Q: What is the target, and where does the binder meet it?

A: It is a pectinesterase inhibitor domain-containing protein from Brassicaceae, possibly just one domain of it. The site is a mostly helical surface mixing hydrophobic and charged side chains. The binder is a nanobody of 121 residues. Every structure and binding outcome here comes from computation, not experiment.

Q: The target sequence is: MKGLASISLDATTKKFNVTLTYYISVLKNVRGRVDFERYGTCIEEYGAAVDRFLPAVKADLKAKKYPEAMSEMKDVVAKPGYCEDQFAGESPVTARNKAVHDIADMTADIIKTL

The starting nanobody is: DVQLQESGGGSVQAGGSLTLSCTASGLTFGGYSLGWYRQAPGKERELIATIFRGGRPVYKDSVQGRFIITRDNTGDNTKSTVTLQMNRLKPEDTAVYYCNTFDRATARMTWGQGTRVTVSS

The two are predicted to dock like this:
């Protein structure tokens, strides 16, 4: 039976994947250096979460390594902000990044209770 | 300055395979995207595939599943080699293929001289 942290982590992982897929689709059609750099950064940050940090959180929660899981989860929580920062206050993706941040932050809050 | 050296172009029958290679040197630390664009006669140059420093590829839909981009970085991150394996080639893939890099430290997109790929029916 999955605990609350595992359920929340799965939802966060799904949200990261969906959002990453969206940024990839946008990048395919950008024409300028600035947008290529912006969305490219978003893809790298969200991709790192999907490929490396979220799987590590999952493995560490299963192993009951809670300090390690929390450290990795803090890295995950930061990724949407790194993407958002590339737009220098003119982001067309603020709502997307906030939604991902908020669910990741909730997962971090749950892990903190363990 | 970034320098790009391409190889692997040529002529092949439809259904065949070719491998393009590009070595980028002079990259600044923190390496960015390396990729391939192509330009067919009378068409705009289009992104075919790019690969980010972390190894994540992005493909144009028309080549997804047929082309495979891979990247091999040196230990000091000043050189990278990107490879485009092109399988099940079609006459529509005939174009000049350009290696490309974006270097965020210098804010420059750099292009190779291009390598011609011809696919005969």

How are the variants compared?

A: Each is built on the reference, the best design so far, and judged against it. Changes are always to the binder. Numbering is sequential along each chain, with no antibody scheme.

Q: The start has no reliable pose, so its contacts are unknown. True or false: changing arginine 53 to serine in CDR2 and arginine 104 to phenylalanine in CDR3 would boost predicted affinity.

A: True, predicted affinity rises sharply, and this becomes the reference. Ser53 makes backbone and side-chain hydrogen bonds with the target's Glu44, while Phe104 rests on the target's Gly40, Thr41 and Glu44. A glycine leaves room on a helix, which probably suits a flat ring, but neither change can take sole credit.

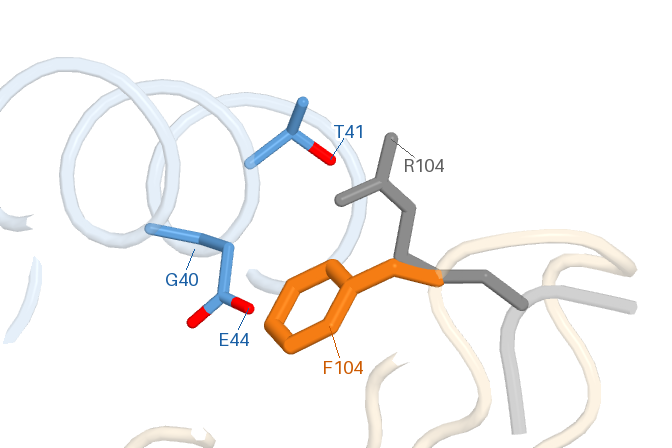
Arginine 104 to phenylalanine by target Gly40, Thr41 and Glu44, with the old binder laid onto the new pose, the old side chain gray, the new one orange and target residues blue. In every panel, a dashed line is a polar contact in that particular model; the text counts only contacts that most of the models share.

Q: In CDR3, Phe102 lies against the target's Phe36 and Glu37, and Phe104 against Gly40, Thr41 and Glu44. With phenylalanine 102 to tyrosine and phenylalanine 104 to isoleucine, does the variant retain, exceed or fall short of the reference's predicted binding?

A: It falls far short. Tyr102 hydrogen-bonds to the target's Thr41, Ile104 keeps only Glu44, and the binder's Val58 leaves the target's Ile24. One hydrogen bond seems poor compensation for the lost packing.

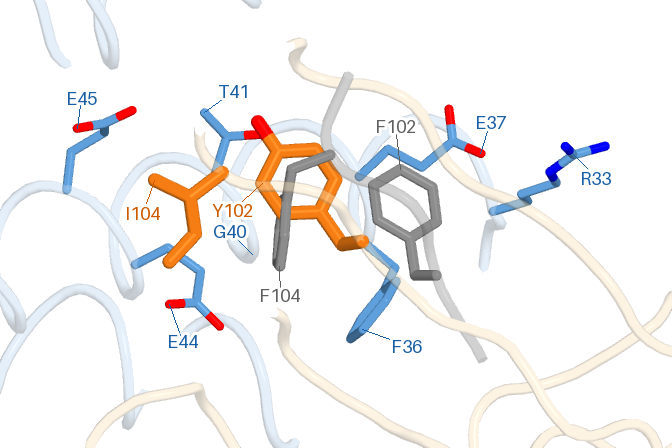
Phenylalanine 102 to tyrosine and phenylalanine 104 to isoleucine, near target Phe36, Glu37, Thr41 and Glu44.

Q: Met109 in CDR3 packs against the target's Arg33 and Phe36. Tell me plainly whether methionine 109 to glutamate helps or harms.

A: It helps predicted binding and is carried forward. Glu109 forms a salt bridge with Arg33, which likely steadies the loop: the binder's Phe102 now reaches Arg33 too, and Phe104 adds the target's Phe36 and Glu37.

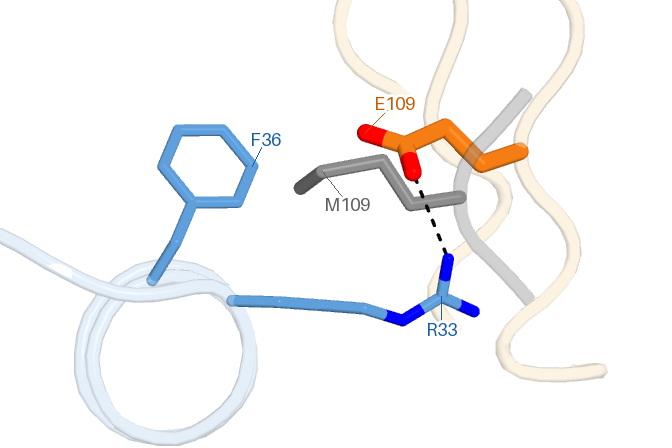
Methionine 109 to glutamate, beside target Arg33 and Phe36.

Q: Ala107 in CDR3 has a backbone hydrogen bond with the target's Arg33. Would alanine 107 to lysine make binding worse or better?

A: Neither, by prediction, so the reference stays. Lys107 keeps that bond, packs and forms a salt bridge with the target's Glu37, and hydrogen-bonds to its Gln86. The cost of restraining and desolvating a flexible lysine may offset those gains.

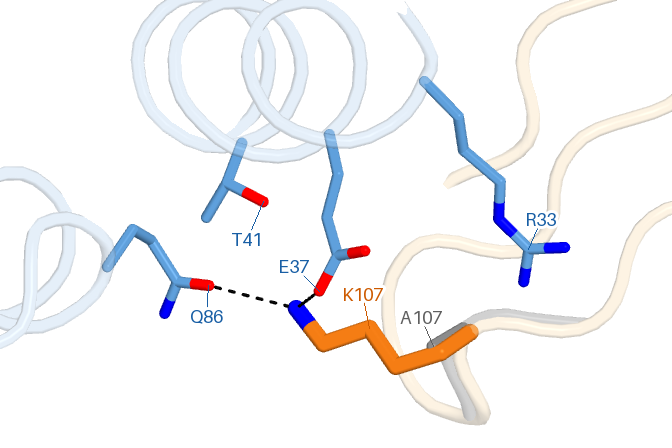
Alanine 107 to lysine, with target Arg33, Glu37 and Gln86.

Q: Gly54 in CDR2 just grazes the target's Asp51. How does glycine 54 to glutamine stack up against the reference?

A: Behind it in predicted binding. Gln54 settles against the target's Ala48 and Asp51, but the binder's Phe104 loses the target's Glu37. The loop may need glycine's small size or flexibility.

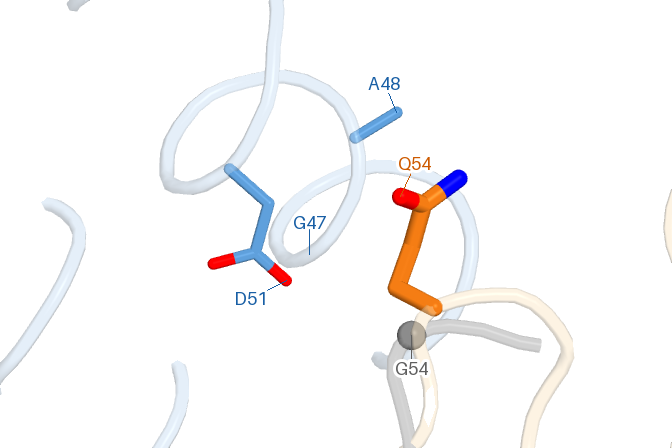
Glycine 54 to glutamine, near target Gly47, Ala48 and Asp51.

Q: Arg108 in CDR3 only brushes the target's Arg33. True or false: arginine 108 to threonine would boost affinity.

A: False; predicted affinity stays about level, and the change is not kept. Thr108 makes equally faint contact, suggesting this side chain matters little.

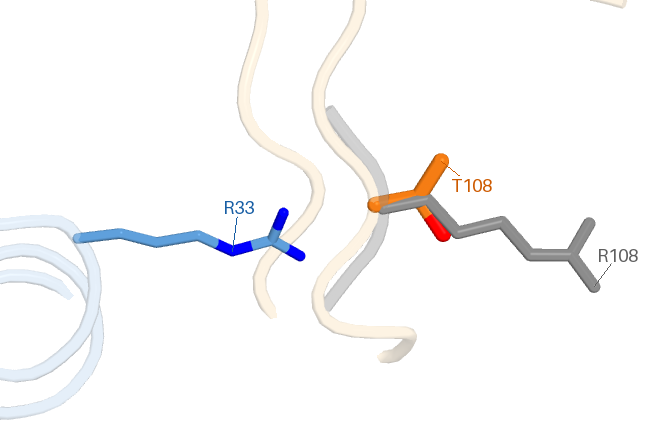
Arginine 108 to threonine, beside target Arg33.

Q: Ser33 in CDR1 skims the target's Phe36 and Glu44. Phe52 in CDR2 sits on its Leu27, Gly40, Ile43 and Glu44, and Phe104 spans Phe36, Glu37, Gly40, Thr41 and Glu44. Do serine 33 to proline, phenylalanine 52 to tyrosine and phenylalanine 104 to tyrosine together preserve binding?

A: Predicted binding falls far short of the reference, and no dependable pose emerges. Proline could distort the backbone, or the hydroxyls could crowd snug surfaces; the effects cannot be separated.

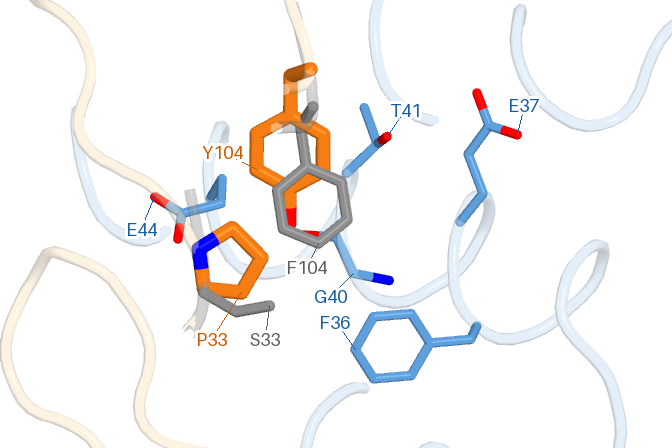
Phenylalanine 104 to tyrosine and serine 33 to proline, laid onto the earlier pose near target Phe36, Gly40 and Glu44.

Q: Ser53 hydrogen-bonds twice with the target's Glu44, while Gly54 and Arg108 lightly touch its Asp51 and Arg33, respectively. Do serine 53 to histidine, glycine 54 to alanine and arginine 108 to glutamine help or harm?

A: They greatly harm predicted binding. His53 keeps only the backbone bond, Ala54 makes glancing contacts, and Gln108 has no lasting partner. The binder's framework Leu47 also leaves the target's Phe36. Losing serine's hydroxyl bond may contribute.

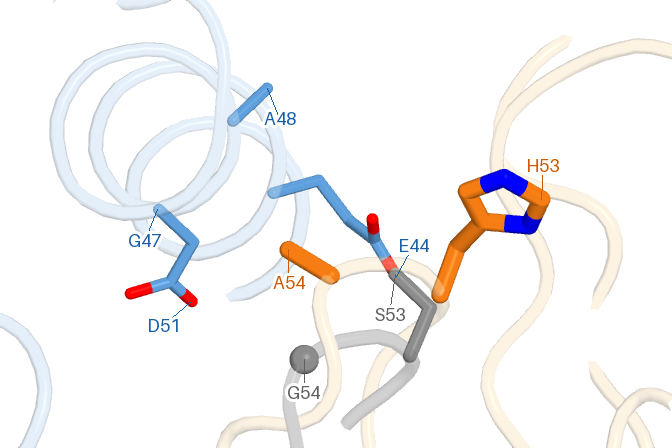
Serine 53 to histidine and glycine 54 to alanine, by target Glu44, Gly47, Ala48 and Asp51.

Q: Gly55 in CDR2 has no stable target contact, Ala107 bonds through the backbone with the target's Arg33, and Arg108 brushes it. Would glycine 55 to asparagine, alanine 107 to lysine and arginine 108 to threonine make binding worse or better?

A: Better, in the prediction, and all three enter the reference. Lys107 holds the target's Arg33, Glu37 and Gln86 as in its single variant, and the binder's Phe52 gains the target's Phe36. Asn55 and Thr108 make no consistent contact. Since the changes at 107 and 108 were each neutral alone, Asn55 may shape the loop or the changes may cooperate; the contacts do not settle it.

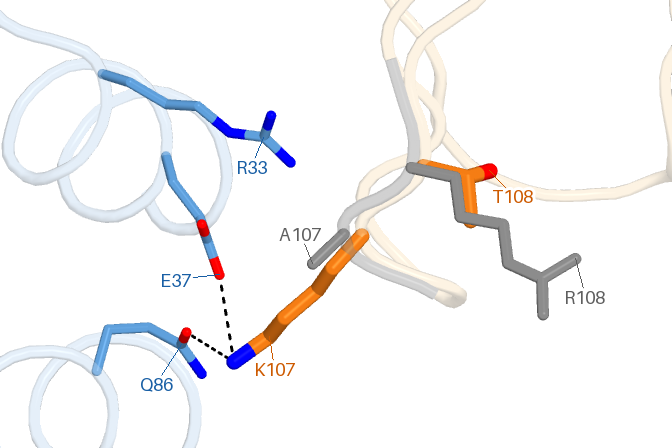
Alanine 107 to lysine and arginine 108 to threonine, with target Arg33, Glu37 and Gln86.

Q: Tyr32 in CDR1 grazes the target's Glu44, and Val58 in CDR2 leans on its Leu27 and Lys28. How does tyrosine 32 to phenylalanine with valine 58 to leucine compare?

A: It trails the reference in predicted binding. Both residues keep their partners, though the binder's Lys107 loses its backbone bond with the target's Arg33. The local contacts do not explain the drop.

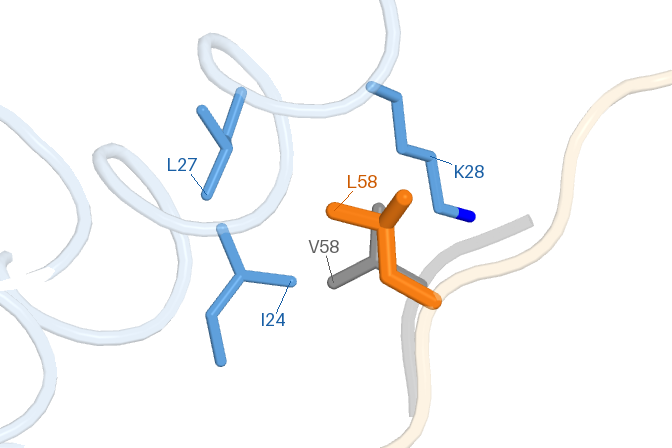
Valine 58 to leucine, near target Ile24, Leu27 and Lys28.

Q: Phe104 covers the target's Phe36, Glu37, Gly40, Thr41 and Glu44. True or false: phenylalanine 104 to histidine would raise affinity.

A: False; predicted affinity goes down. His104 keeps all but Glu37, while the binder's Phe52 loses the target's Phe36 and Lys107 its backbone bond with Arg33. A smaller, more polar ring probably fills this patch less well.

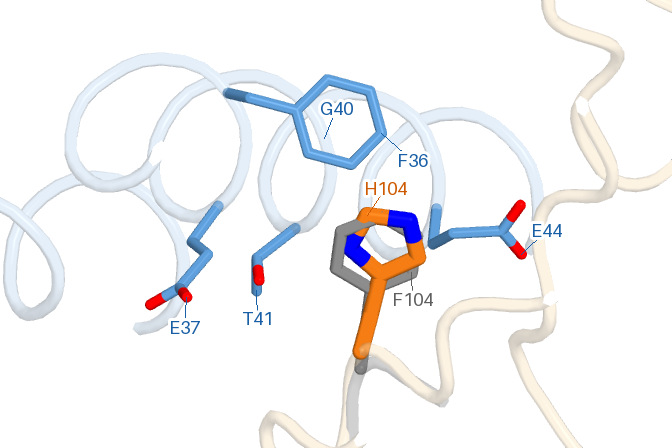
Phenylalanine 104 to histidine, against target Phe36, Glu37, Gly40, Thr41 and Glu44.

Q: Ser53 has its two bonds with the target's Glu44, and Pro57 in CDR2 skims the target's Ile24. Does serine 53 to aspartate with proline 57 to glycine retain, exceed or fall short of the reference's binding?

A: It is predicted to fall far short. Asp53 keeps the backbone bond but presses a negative charge against Glu44, and Gly57 still only skims Ile24. Repulsion is a likely cause, perhaps compounded by a looser loop without proline.

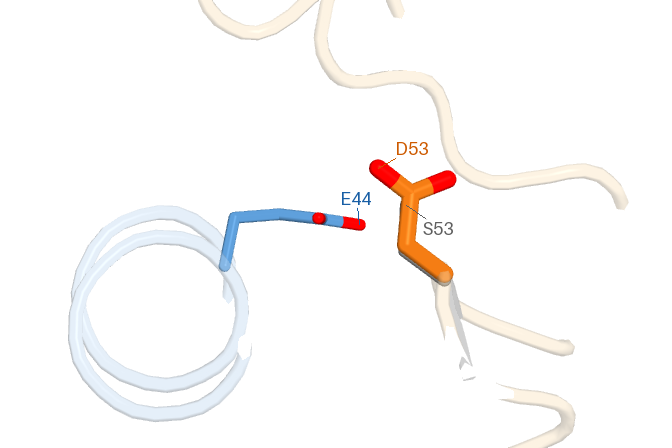
Serine 53 to aspartate, beside target Glu44.

Q: In CDR2, Gly54, Pro57 and Tyr59 lightly touch the target's Asp51, Ile24 and Lys28, respectively. Plainly, do glycine 54 to arginine, proline 57 to valine and tyrosine 59 to histidine help or harm?

A: They harm predicted binding severely. Arg54 lies on the target's Gly47 and Ala48 but approaches its positively charged Arg52. Val57 and His59 remain marginal, and the binder's Leu47 and Phe52 both leave the target's Phe36. Repulsion or a reshaped loop could be responsible.

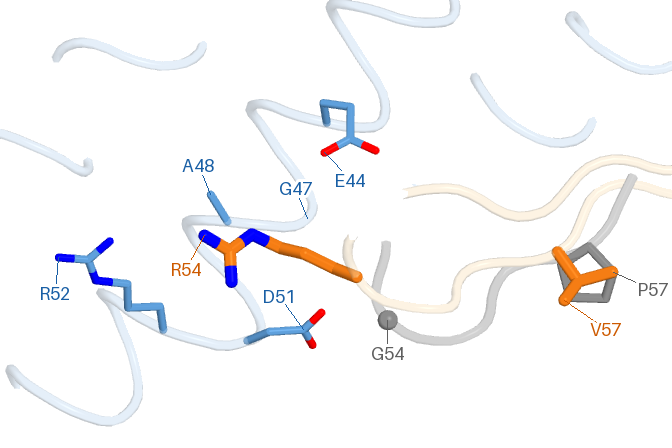
Glycine 54 to arginine and proline 57 to valine, with target Gly47, Ala48, Asp51 and Arg52.

Q: The binder's Phe52 nestles among the target's Leu27, Phe36, Gly40, Ile43 and Glu44. Hypothetically, would phenylalanine 52 to histidine make binding worse or better?

A: Far worse, by prediction. His52 hydrogen-bonds to Glu44 but packs only against Leu27 and Ile43, and the binder's Lys107 loses its backbone bond with the target's Arg33. This largely hydrophobic hollow seems to prefer a nonpolar ring.

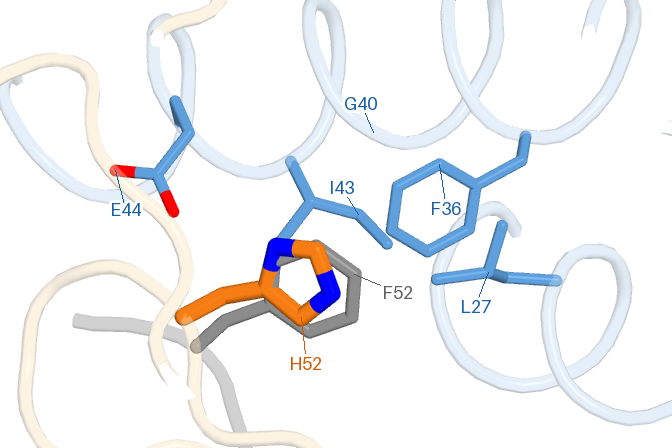
Phenylalanine 52 to histidine, among target Leu27, Phe36, Gly40, Ile43 and Glu44.

Q: Thr50 in CDR2 grazes the target's Leu27 and Phe36, and Phe104 lies along its helix from Phe36 to Glu44. How does threonine 50 to isoleucine with phenylalanine 104 to leucine stack up?

A: Far behind the reference in predicted binding. Ile50 packs against the target's Phe36, but the binder's Phe52 loses it, and Leu104 keeps only Glu44. As with isoleucine at 104, a branched chain seems unable to replace the ring, though Ile50 may share the blame.

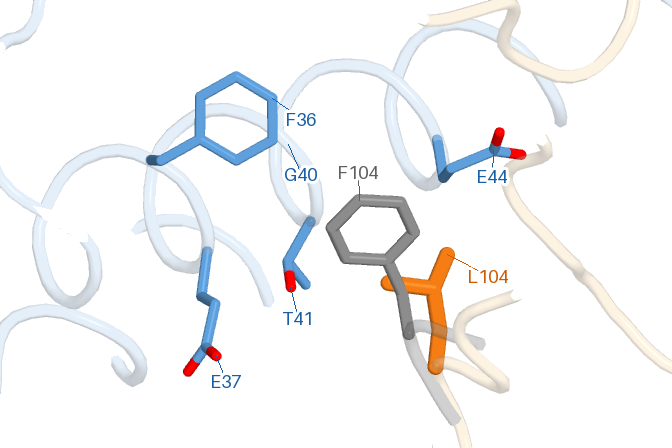
Phenylalanine 104 to leucine, by target Phe36, Glu37, Gly40, Thr41 and Glu44.

Q: The binder's Phe52 rests on the target's Leu27, Phe36, Gly40, Ile43 and Glu44. True or false: phenylalanine 52 to arginine would boost affinity.

A: False; predicted affinity drops steeply, and no trustworthy pose remains. Even with Glu44 nearby, burying a charge among hydrophobic residues is probably too costly.

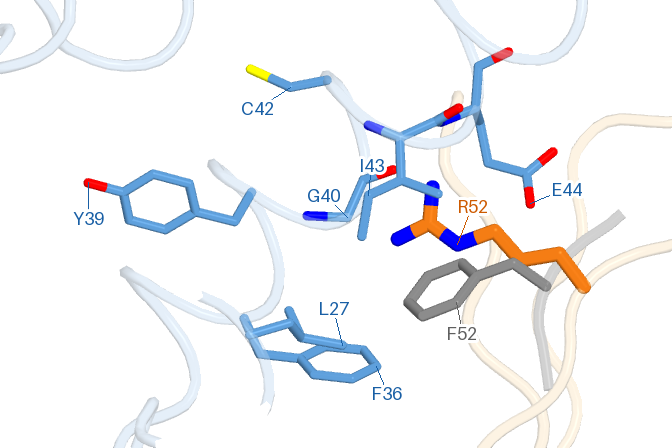
Phenylalanine 52 to arginine, laid onto the earlier pose near target Leu27, Phe36, Ile43 and Glu44.

Q: Which design is best overall?

A: The one carrying Ser53, Asn55, Phe104, Lys107, Thr108 and Glu109. It is predicted to bind far better than the start, with a confidently modelled interface.

Its sequence is: DVQLQESGGGSVQAGGSLTLSCTASGLTFGGYSLGWYRQAPGKERELIATIFSGNRPVYKDSVQGRFIITRDNTGDNTKSTVTLQMNRLKPEDTAVYYCNTFDFATKTETWGQGTRVTVSS

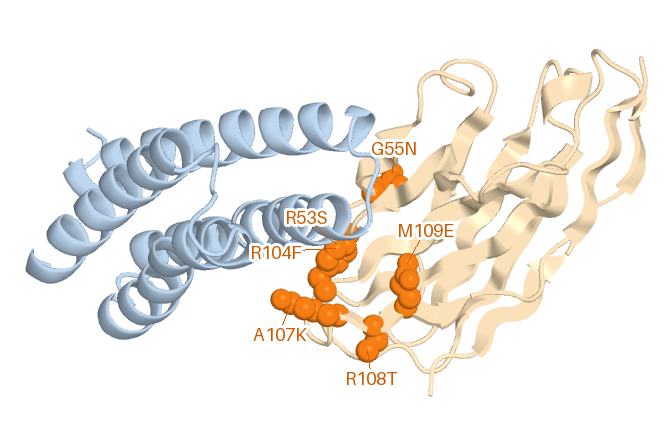
The final complex, with the target pale blue, the binder pale orange and side chains that differ from the start as orange spheres.

Q: What does this target want from a binder?

A: The predictions favor phenylalanines at binder positions 52 and 104, flanking the target's Gly40. Phe102 and Leu47 add packing around the target's Phe36. Polar partners surround this core: a small hydroxyl at 53 for the target's Glu44, an acid at 109 for its Arg33, and lysine at 107 for its Glu37 and Gln86, though that lysine brings no gain alone.

Three other binder residues extend the modelled interface but are never tested singly. Arg56 packs against the target's Leu20 and Ile24 and pairs with its Asp51, Val58 covers its Leu27 and Lys28, and Lys60 bonds to the backbone of its Lys28 and Val30.

The predictions also favor keeping glycine at binder position 54. They disfavor polar or charged replacements for the two central rings and, on the weaker evidence of combined changes, branched chains at 104 and like charges near the target's Glu44 or Arg52.